Researcher: The target is MazF, an mRNA interferase from Bacillales: MESEAVKRERLRLKKESKKAKLNEWHAKKITLASKWIENETTQKSRRIIRGGVYMCELGENIGTEQGECRPVIVVSNDQINLSSGNVSIVPLTKNLKKKAIFKNGEIVTYLNEPRYHSHYFLFKNKYPFLDYDSAVLGEETKTVSKIRLKEHKGNIDVKDMEKIMIRIEWVFGLRKSLKK

The starting minibinder is: SSLADITLDEFRAVMRAFLEVNGIDPDRYAEIFGLEKEPDEIVTEEAADNFRALMRKGASVEAIVEFMLIILGLPESEDGSDLDFVRNLLASQ

A model of the two together, with the target as the first chain:
């Protein structure tokens, strides 16, 4: 176990690093907020569609909240998307947490199945507009301003959207199981 | 008794206790996660054999926690309770 002095210094360095990242983000956030003010009508009327994959600037956040610029899927219904300055999204990560098979106490195989019930995998073979095989993080569903949405990368098909929505429903307690 | 010789039933009891440390009622595991199988059905003799192998090789606390999380499909705890559980388990043998 590390000494108390070493632990205290490690934590201090983490806090300073986080503070620096927050300060950098603050300037970018001001720029985005100013762009919203200047373009409110255009942004509200901007066509953002359910099932669309967009790059999204989540910024620098707190604790385990998702951050940075990453692909997201719009999950709010299109009636909201047509009229609101905000949409609901679910983020993607390239860090696929997979189920595994063990032999002799060691992992010998990873399965292309999510380890967590709130996750759903999307693969580049089916969606070439993705830079990486990706996991949809259903538990990280949130609302964002349209001004945070950048490039439209492509669309998720109806069948995969149904599977994603089942996980989001489960996260919000609207469904007892992932079975249909 | 030695964890390297843990029985399947004893290992299943350990895994149920691990679920409780993670705030999950073992009797509601399948319901909570929308699964077909309950914990004891997931924790097979093969899983127990892998645990015994980890014990015999002196695997780190972190490796044992990772194994248990993978078998049960759980996210890492953020408060260190999984690490503490395994530390206490190892100290008890």
């Amino acid at each position: 176990m590390e000494s108390e002095a070493v632990k205290r210094e490690r934590l201090r360095l983490k806090k300073e690093s986080k503070k620096a990242k927050l300060n950098e983000w603050h300037a970018k956030k001001i720029t985005l907020a100013s762009k919203w003010i200047e373009n409110e009508t255009t942004q509200k009327s901007r066509r953002i569609i359910r099932g669309g994959v967009y790059m999204c600037e989540l910024g620098e956040n707190i604790g385990t909240e998702q951050g940075e610029c990453r692909p997201v899927i719009v999950v709010s219904n299109d009636q909201i998307n047509l009229s609101s300055g905000n949409v609901s999204i679910v983020p993607l990560t390239k860090n696929l947490k997979k189920k595994a098979i063990f032999k002799n106490g060691e992992i010998v195989t990873y399965l292309n199945e999510p380890r967590y019930h709130s996750h759903y995998f999307l693969f580049k073979n089916k969606y070439p507009f993705l830079d990486y095989d990706s996991a949809v993080l259903g538990e990280e569903t949130k609302t964002v301003s349209k001004i945070r949405l950048k490039e439209h990368k492509g669309n998720i098909d109806v069948k995969d959207m149904e599977k994603i929505m089942i996980r989001i429903e489960w996260v919000f307690g609207l469904r007892k199981s992932l079975k249909k | 008794s030695s964890l390297a010789d843990i029985t399947l039933d004893e290992f299943r009891a350990v895994m149920r206790a691990f679920l409780e440390v993670n705030g999950i009622d073992p009797d509601r595991y399948a319901e909570i996660f929308g699964l077909e199988k309950e914990p004891d059905e997931i924790v097979t003799e093969e899983a127990a054999d892998n645990f015994r192998a980890l014990m015999r090789k002196g695997a780190s606390v972190e490796a044992i926690v990772e194994f248990m999380l993978i078998i049960l499909g759980l996210p890492e705890s953020e408060d260190g309770s999984d690490l503490d559980f395994v530390r206490n388990l190892l100290a008890s043998q």

How does it sit?

Modeller: All structures and outcomes here are computed predictions, not experimental measurements. Binder N50 in helix 3 and F67 and I70 in helix 4 gather around target F102. Nearby, binder K57 forms a salt bridge with target E106. At a second patch, binder F33 in helix 2 rests against target H117 and W170. Each mutant is compared with the parent, the best design so far.

Researcher: What do the binder mutations F33Q, E36Y and N50Y do?

Modeller: Besides the F33 and N50 packing, they alter E36's contact with target K179 and N50's hydrogen bonds to the target backbone at N104 and G105. The mutant is predicted to bind more weakly. It has no reliable pose, though losing the ring at 33 may contribute.

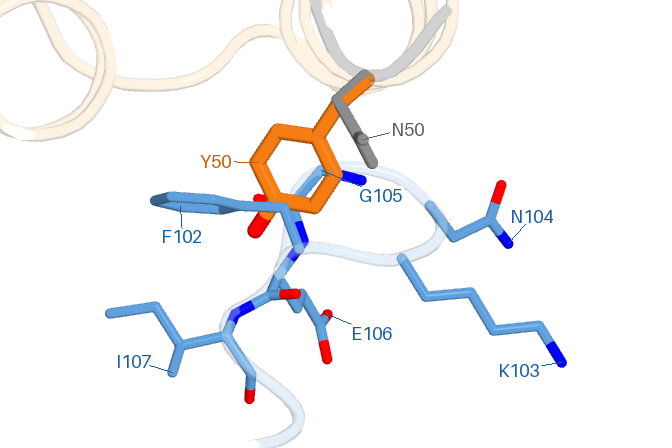
N50Y laid onto the parent's pose near target F102, N104 and G105, with the old side chain gray, the new orange and the target blue. Dashes in these pictures mark polar contacts in a single prediction; the discussion ignores those that don't recur across predictions.

Researcher: And G34N with I70W?

Modeller: Loop residue G34 grazes target W170 and K176 to L178, while I70 lies against target A100, F102 and R115. The pair is expected to hurt. Its placement is uncertain, but tryptophan may be too bulky here.

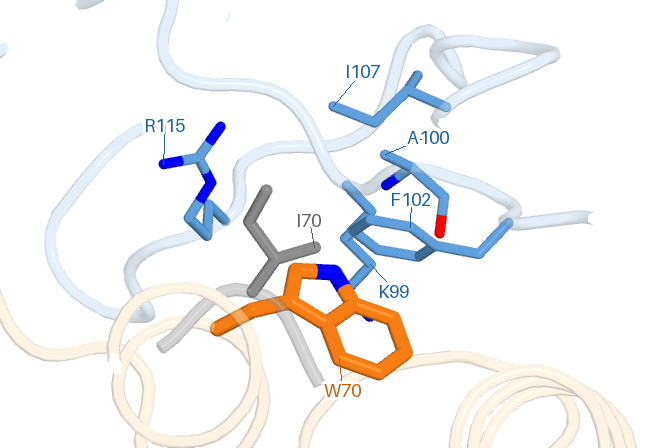
I70W laid onto the parent's pose beside target A100, F102 and R115.

Researcher: What about N50Y, I70V and E76K?

Modeller: N50 and I70 flank target F102, and loop residue E76 brushes target Y116. This set is predicted to be neutral, so the parent stays. With no dependable pose, the tolerance is unexplained.

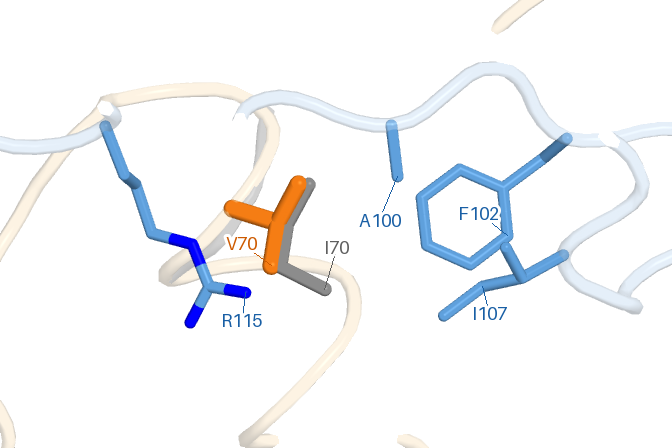
I70V overlaid on the parent's pose near target A100, F102 and R115.

Researcher: F18M with L54A?

Modeller: F18 in helix 1 has no steady target contact, and L54 in helix 3 covers target G105. The mutations are predicted to be deleterious. Alanine may leave that glycine uncovered, although the pose is unresolved.

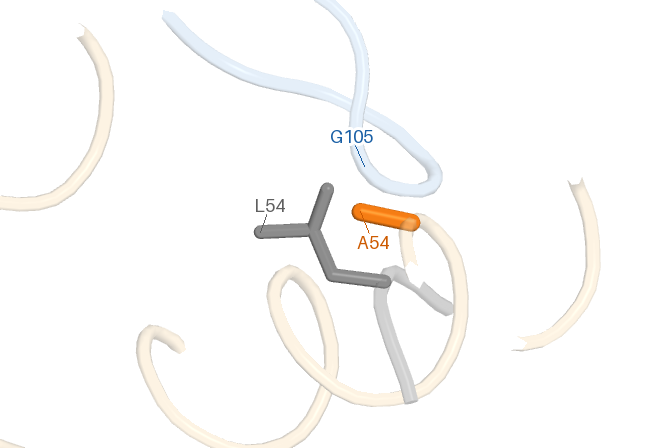
L54A beside target G105.

Researcher: How do I32M and E46R fare?

Modeller: I32 in helix 2 skims target W170, as E46 in helix 3 does target F102. Weaker binding is predicted. No trustworthy pose emerges, and such light contacts offer little explanation.

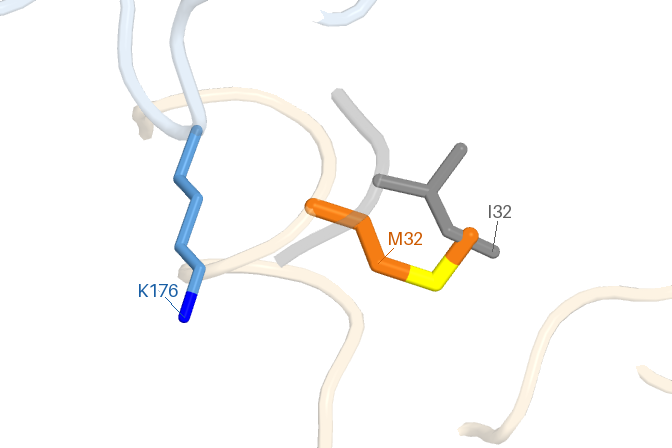
I32M near target K176.

Researcher: What happens with L54M and A59K?

Modeller: L54 sits on target G105, while A59, in the following loop, has no stable partner. The pair is predicted to be advantageous and becomes the parent. M54 still covers G105, and K59 adds a salt bridge to target E106, though binder E36 leaves target K179. A second lysine at that glutamate plausibly helps, but neither mutation is isolated.

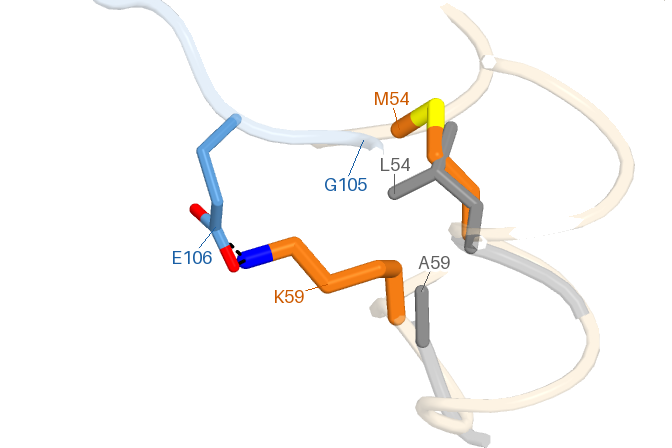
L54M and A59K with target G105 and E106.

Researcher: And N50V with I70Q?

Modeller: N50 now hydrogen-bonds to the target backbone from K103 to G105, and both residues touch target F102. This is predicted to be severely damaging. No clear pose results, but valine's side chain cannot make those bonds, and polar glutamine probably suits F102 less well.

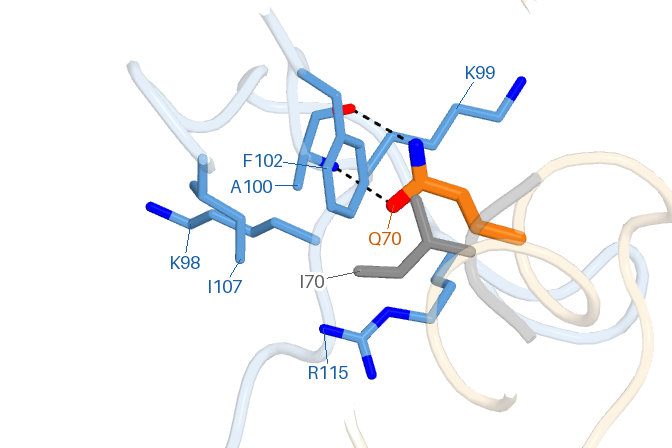
I70Q near target A100, F102 and R115.

Researcher: What of F33Y and E76D?

Modeller: F33 lies on target H117 and W170, and E76 just reaches target Y116. These are expected to help, and both carry forward. Y33 adds packing on Y116, while D76 forms salt bridges with target K97 and R115. Hydrogen bonds also appear from binder E66 to target Y110 and from binder L74's backbone to R115. The shorter acid may position its charge better, though either mutation could be responsible.

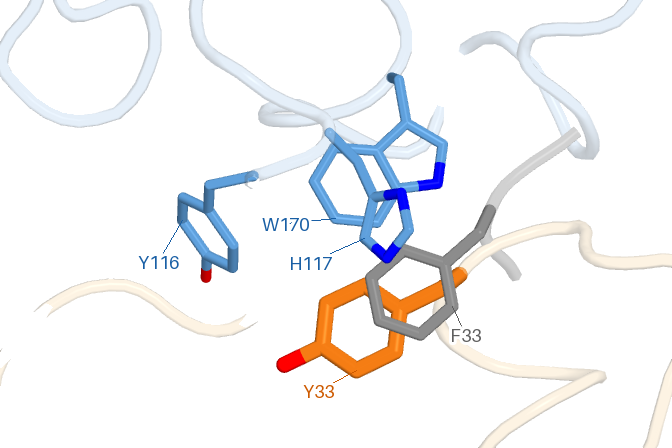
F33Y with target Y116, H117 and W170.

Researcher: D76L and N88R?

Modeller: D76 holds those salt bridges, and N88 in helix 5 grazes target M1. The mutant is predicted to bind more weakly. Neither new residue keeps a steady contact, and the binder's E66 and L74 hydrogen bonds vanish. Removing the acid beside two basic residues is the likely cost.

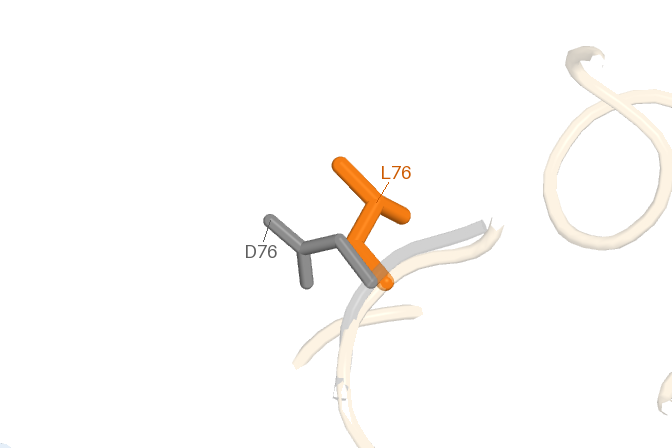
D76L, with the parent laid onto the new pose and no target residue close enough to draw.

Researcher: How about A53T, F67V and E78M?

Modeller: A53 in helix 3, F67 in helix 4 and loop residue E78 meet target N104, F102 and T64, respectively. The trio is expected to hurt badly. The pose is uncertain; lost aromatic packing on F102 is one possible cause.

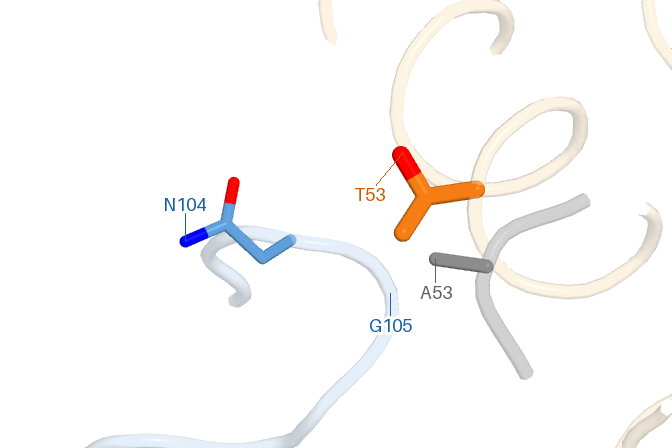
A53T beside target N104 and G105.

Researcher: Y33F with D76P?

Modeller: Y33 touches target Y116, H117 and W170, and D76 pairs with target K97 and R115. The change is predicted to be tolerated, without replacing the parent. The pose shifts, and P76 meets Y116 as F33 leaves it. Binder Y29 hydrogen-bonds to H117, and the binder's E31 and I32 backbones to target R175. These gains may offset losing the salt bridges and the contacts of binder E66 with target Y110 and binder P75 with Y116.

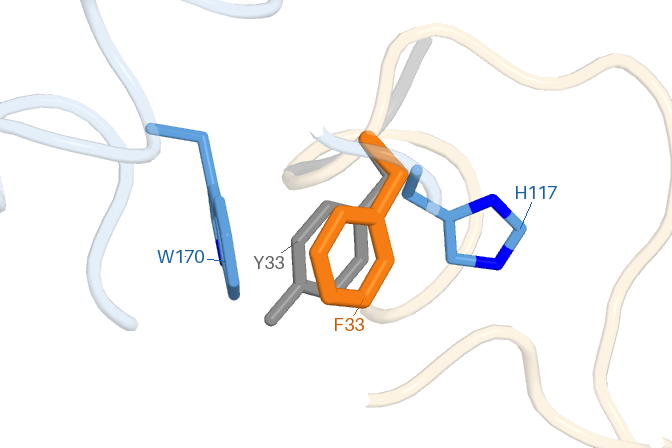
Y33F near target H117 and W170, with the parent laid onto the new pose.

Researcher: And Y33F with E36G?

Modeller: Y33 has the same three partners, and in this parent loop residue E36 forms a salt bridge with target K179. The combination is predicted to be deleterious. F33 loses target Y116, G36 makes no lasting contact, and binder L74's bond to target R115 goes. Lost charge pairing or a looser loop could explain it.

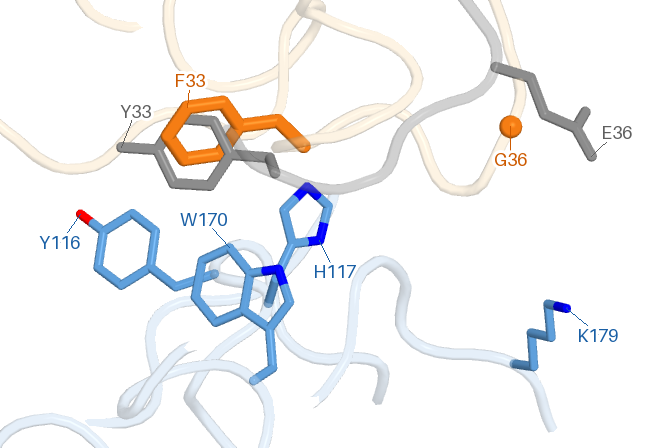
Y33F and E36G with target Y116, H117, W170 and K179.

Researcher: Y33F with E78Y?

Modeller: Alongside the same ring change, this replaces the glutamate resting on target T64. Much weaker binding is predicted, with no reliable pose. Since Y33F can be tolerated in other company, suspicion falls on E78Y.

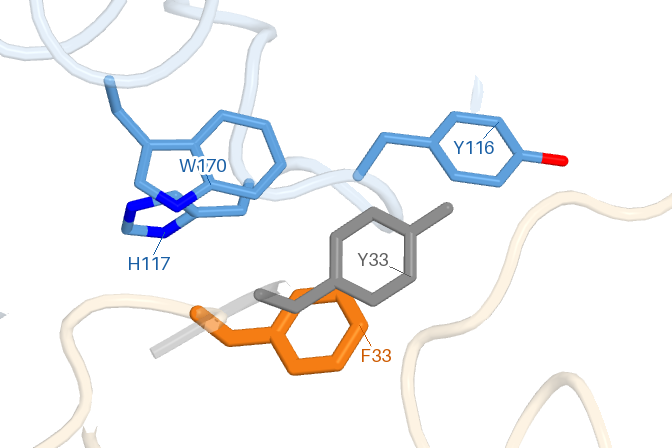
Y33F beside target Y116, H117 and W170.

Researcher: What do M54L and K59A do?

Modeller: They restore the starting residues where M54 covers target G105 and K59 pairs with target E106. Reverting is expected to hurt. L54 still meets G105, as binder N50 now does, but A59 loses the bridge, and binder L74 and D76 lose their bonds to target R115. That suggests the lysine matters more than the methionine.

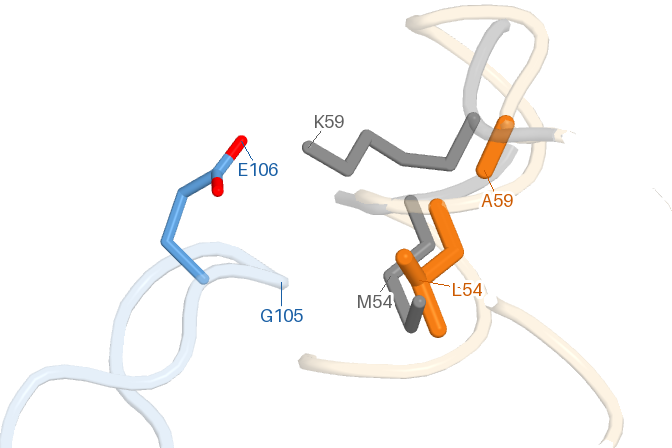
M54L and K59A at target G105 and E106.

Researcher: Y33Q, K57V and I70V?

Modeller: Y33 and I70 occupy the two aromatic patches, and K57 bonds to target E106 and the N104 backbone. The set is predicted to be damaging. Q33 packs against and hydrogen-bonds to target H117 but loses Y116 and W170. V57 has no steady partner, and V70 keeps target A100 and F102 but not R115. Any of these losses might contribute.

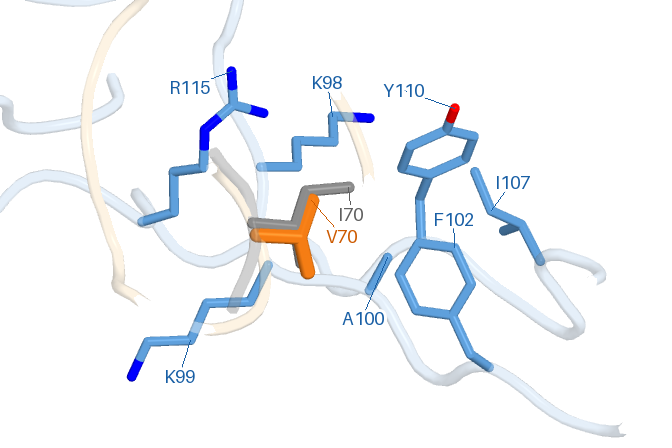
I70V near target A100, F102 and R115.

Researcher: What about Y33W and G34I?

Modeller: Y33 spans target Y116, H117 and W170, while G34 only skims the target. This mutant is predicted to bind more weakly. I34 packs against target H117, W170 and K176 to L178, but W33 contacts only H117, and binder L74's bond to target R115 disappears. Two enlarged neighbours may compete for space.

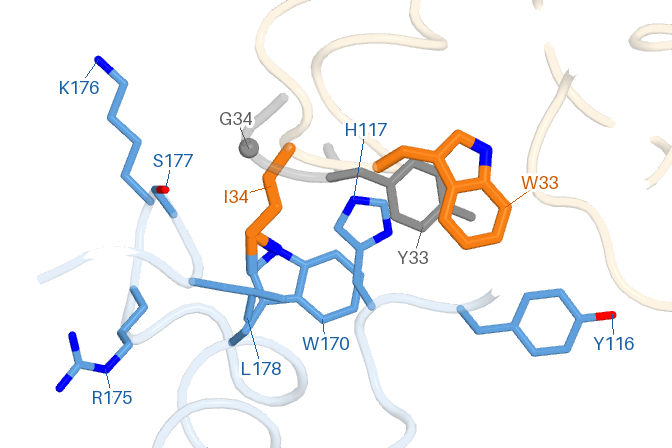
G34I and Y33W with target H117, W170 and K176 to L178.

Researcher: Y33F, P39V and N88R?

Modeller: Y33 sits as before, loop residue P39 has no steady target contact, and N88 brushes target M1. The mutant is predicted to bind more tightly and becomes the parent. F33 keeps target H117 and W170, while V39 and R88 have no stable partners. The pose shifts, bonding binder Y29 to H117 and the binder's E31 and I32 backbones to target R175. Binder E66, P75 and D76 release target Y110, Y116 and K97, respectively. The new seating may explain the gain, but the contacts do not reveal which mutation drives it.

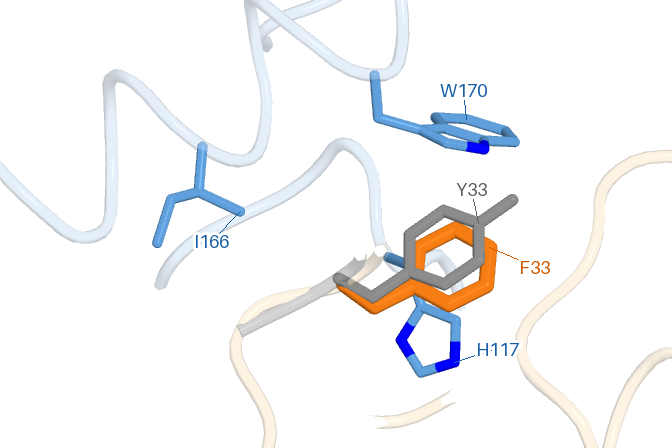
Y33F near target H117, I166 and W170, with the parent laid onto the new pose.

Researcher: And R28I with I70E?

Modeller: Loop residue R28 grazes target L178, and I70 lies on target A100, F102 and R115. The pair is predicted to be strongly deleterious. E70 keeps those partners, adding a salt bridge to R115 and a hydrogen bond to the A100 backbone. I28 meets target S177, while binder I32 loses its packing on target R175. Burying a charge beside F102 may cost more than the new bonds repay.

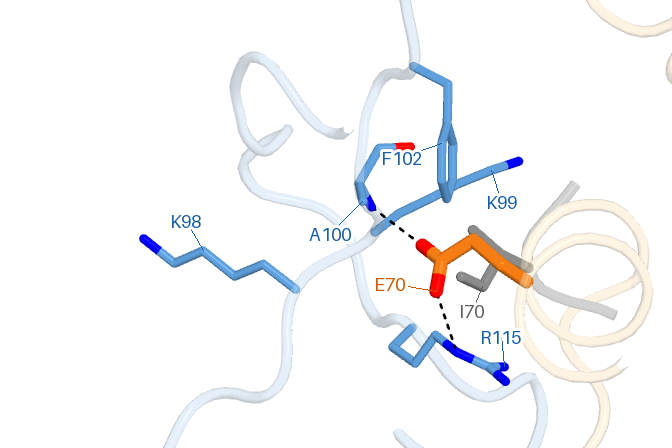
I70E among target A100, F102 and R115.

Researcher: Which design comes out best?

Modeller: The one carrying P39V, L54M, A59K, E76D and N88R, with phenylalanine restored at 33. It is predicted to bind far more tightly than the start, through a confidently modelled interface: SSLADITLDEFRAVMRAFLEVNGIDPDRYAEIFGLEKEVDEIVTEEAADNFRAMMRKGKSVEAIVEFMLIILGLPDSEDGSDLDFVRRLLASQ

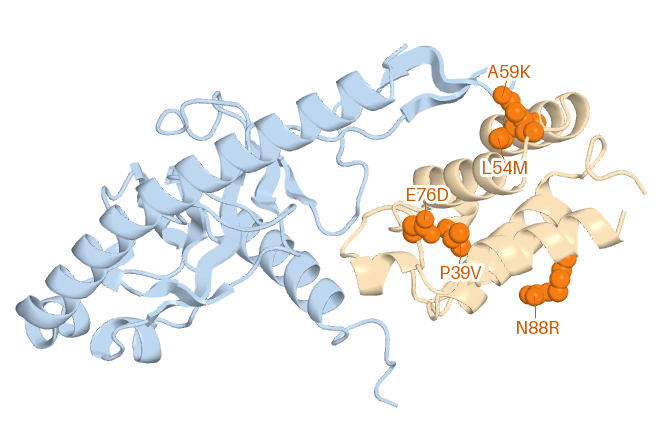
The final complex, with the target pale blue, the binder pale orange and side chains that differ from the start as orange spheres.

Researcher: What does this target want from a binder?

Modeller: The predictions favor hydrophobic F67 and I70 against target F102, and an aromatic residue at 33, phenylalanine or tyrosine, against target H117 and W170, with glycine at 34. Along target K103 to E106, they favor N50 for backbone hydrogen bonds, a long nonpolar side chain at 54, and lysines at 57 and 59. Binder Y29 and the backbone at 31, 32 and 71 to 74 supply further hydrogen bonds. Aspartate suits 76, though proline can be tolerated.

Because mutations come in groups, individual preferences are inferences. The predictions argue against polar or very bulky residues at 70, shrinking F67, and replacing E78 with a hydrophobic residue. Extra contacts do not necessarily improve predicted binding, especially where they crowd a patch or bury a charge.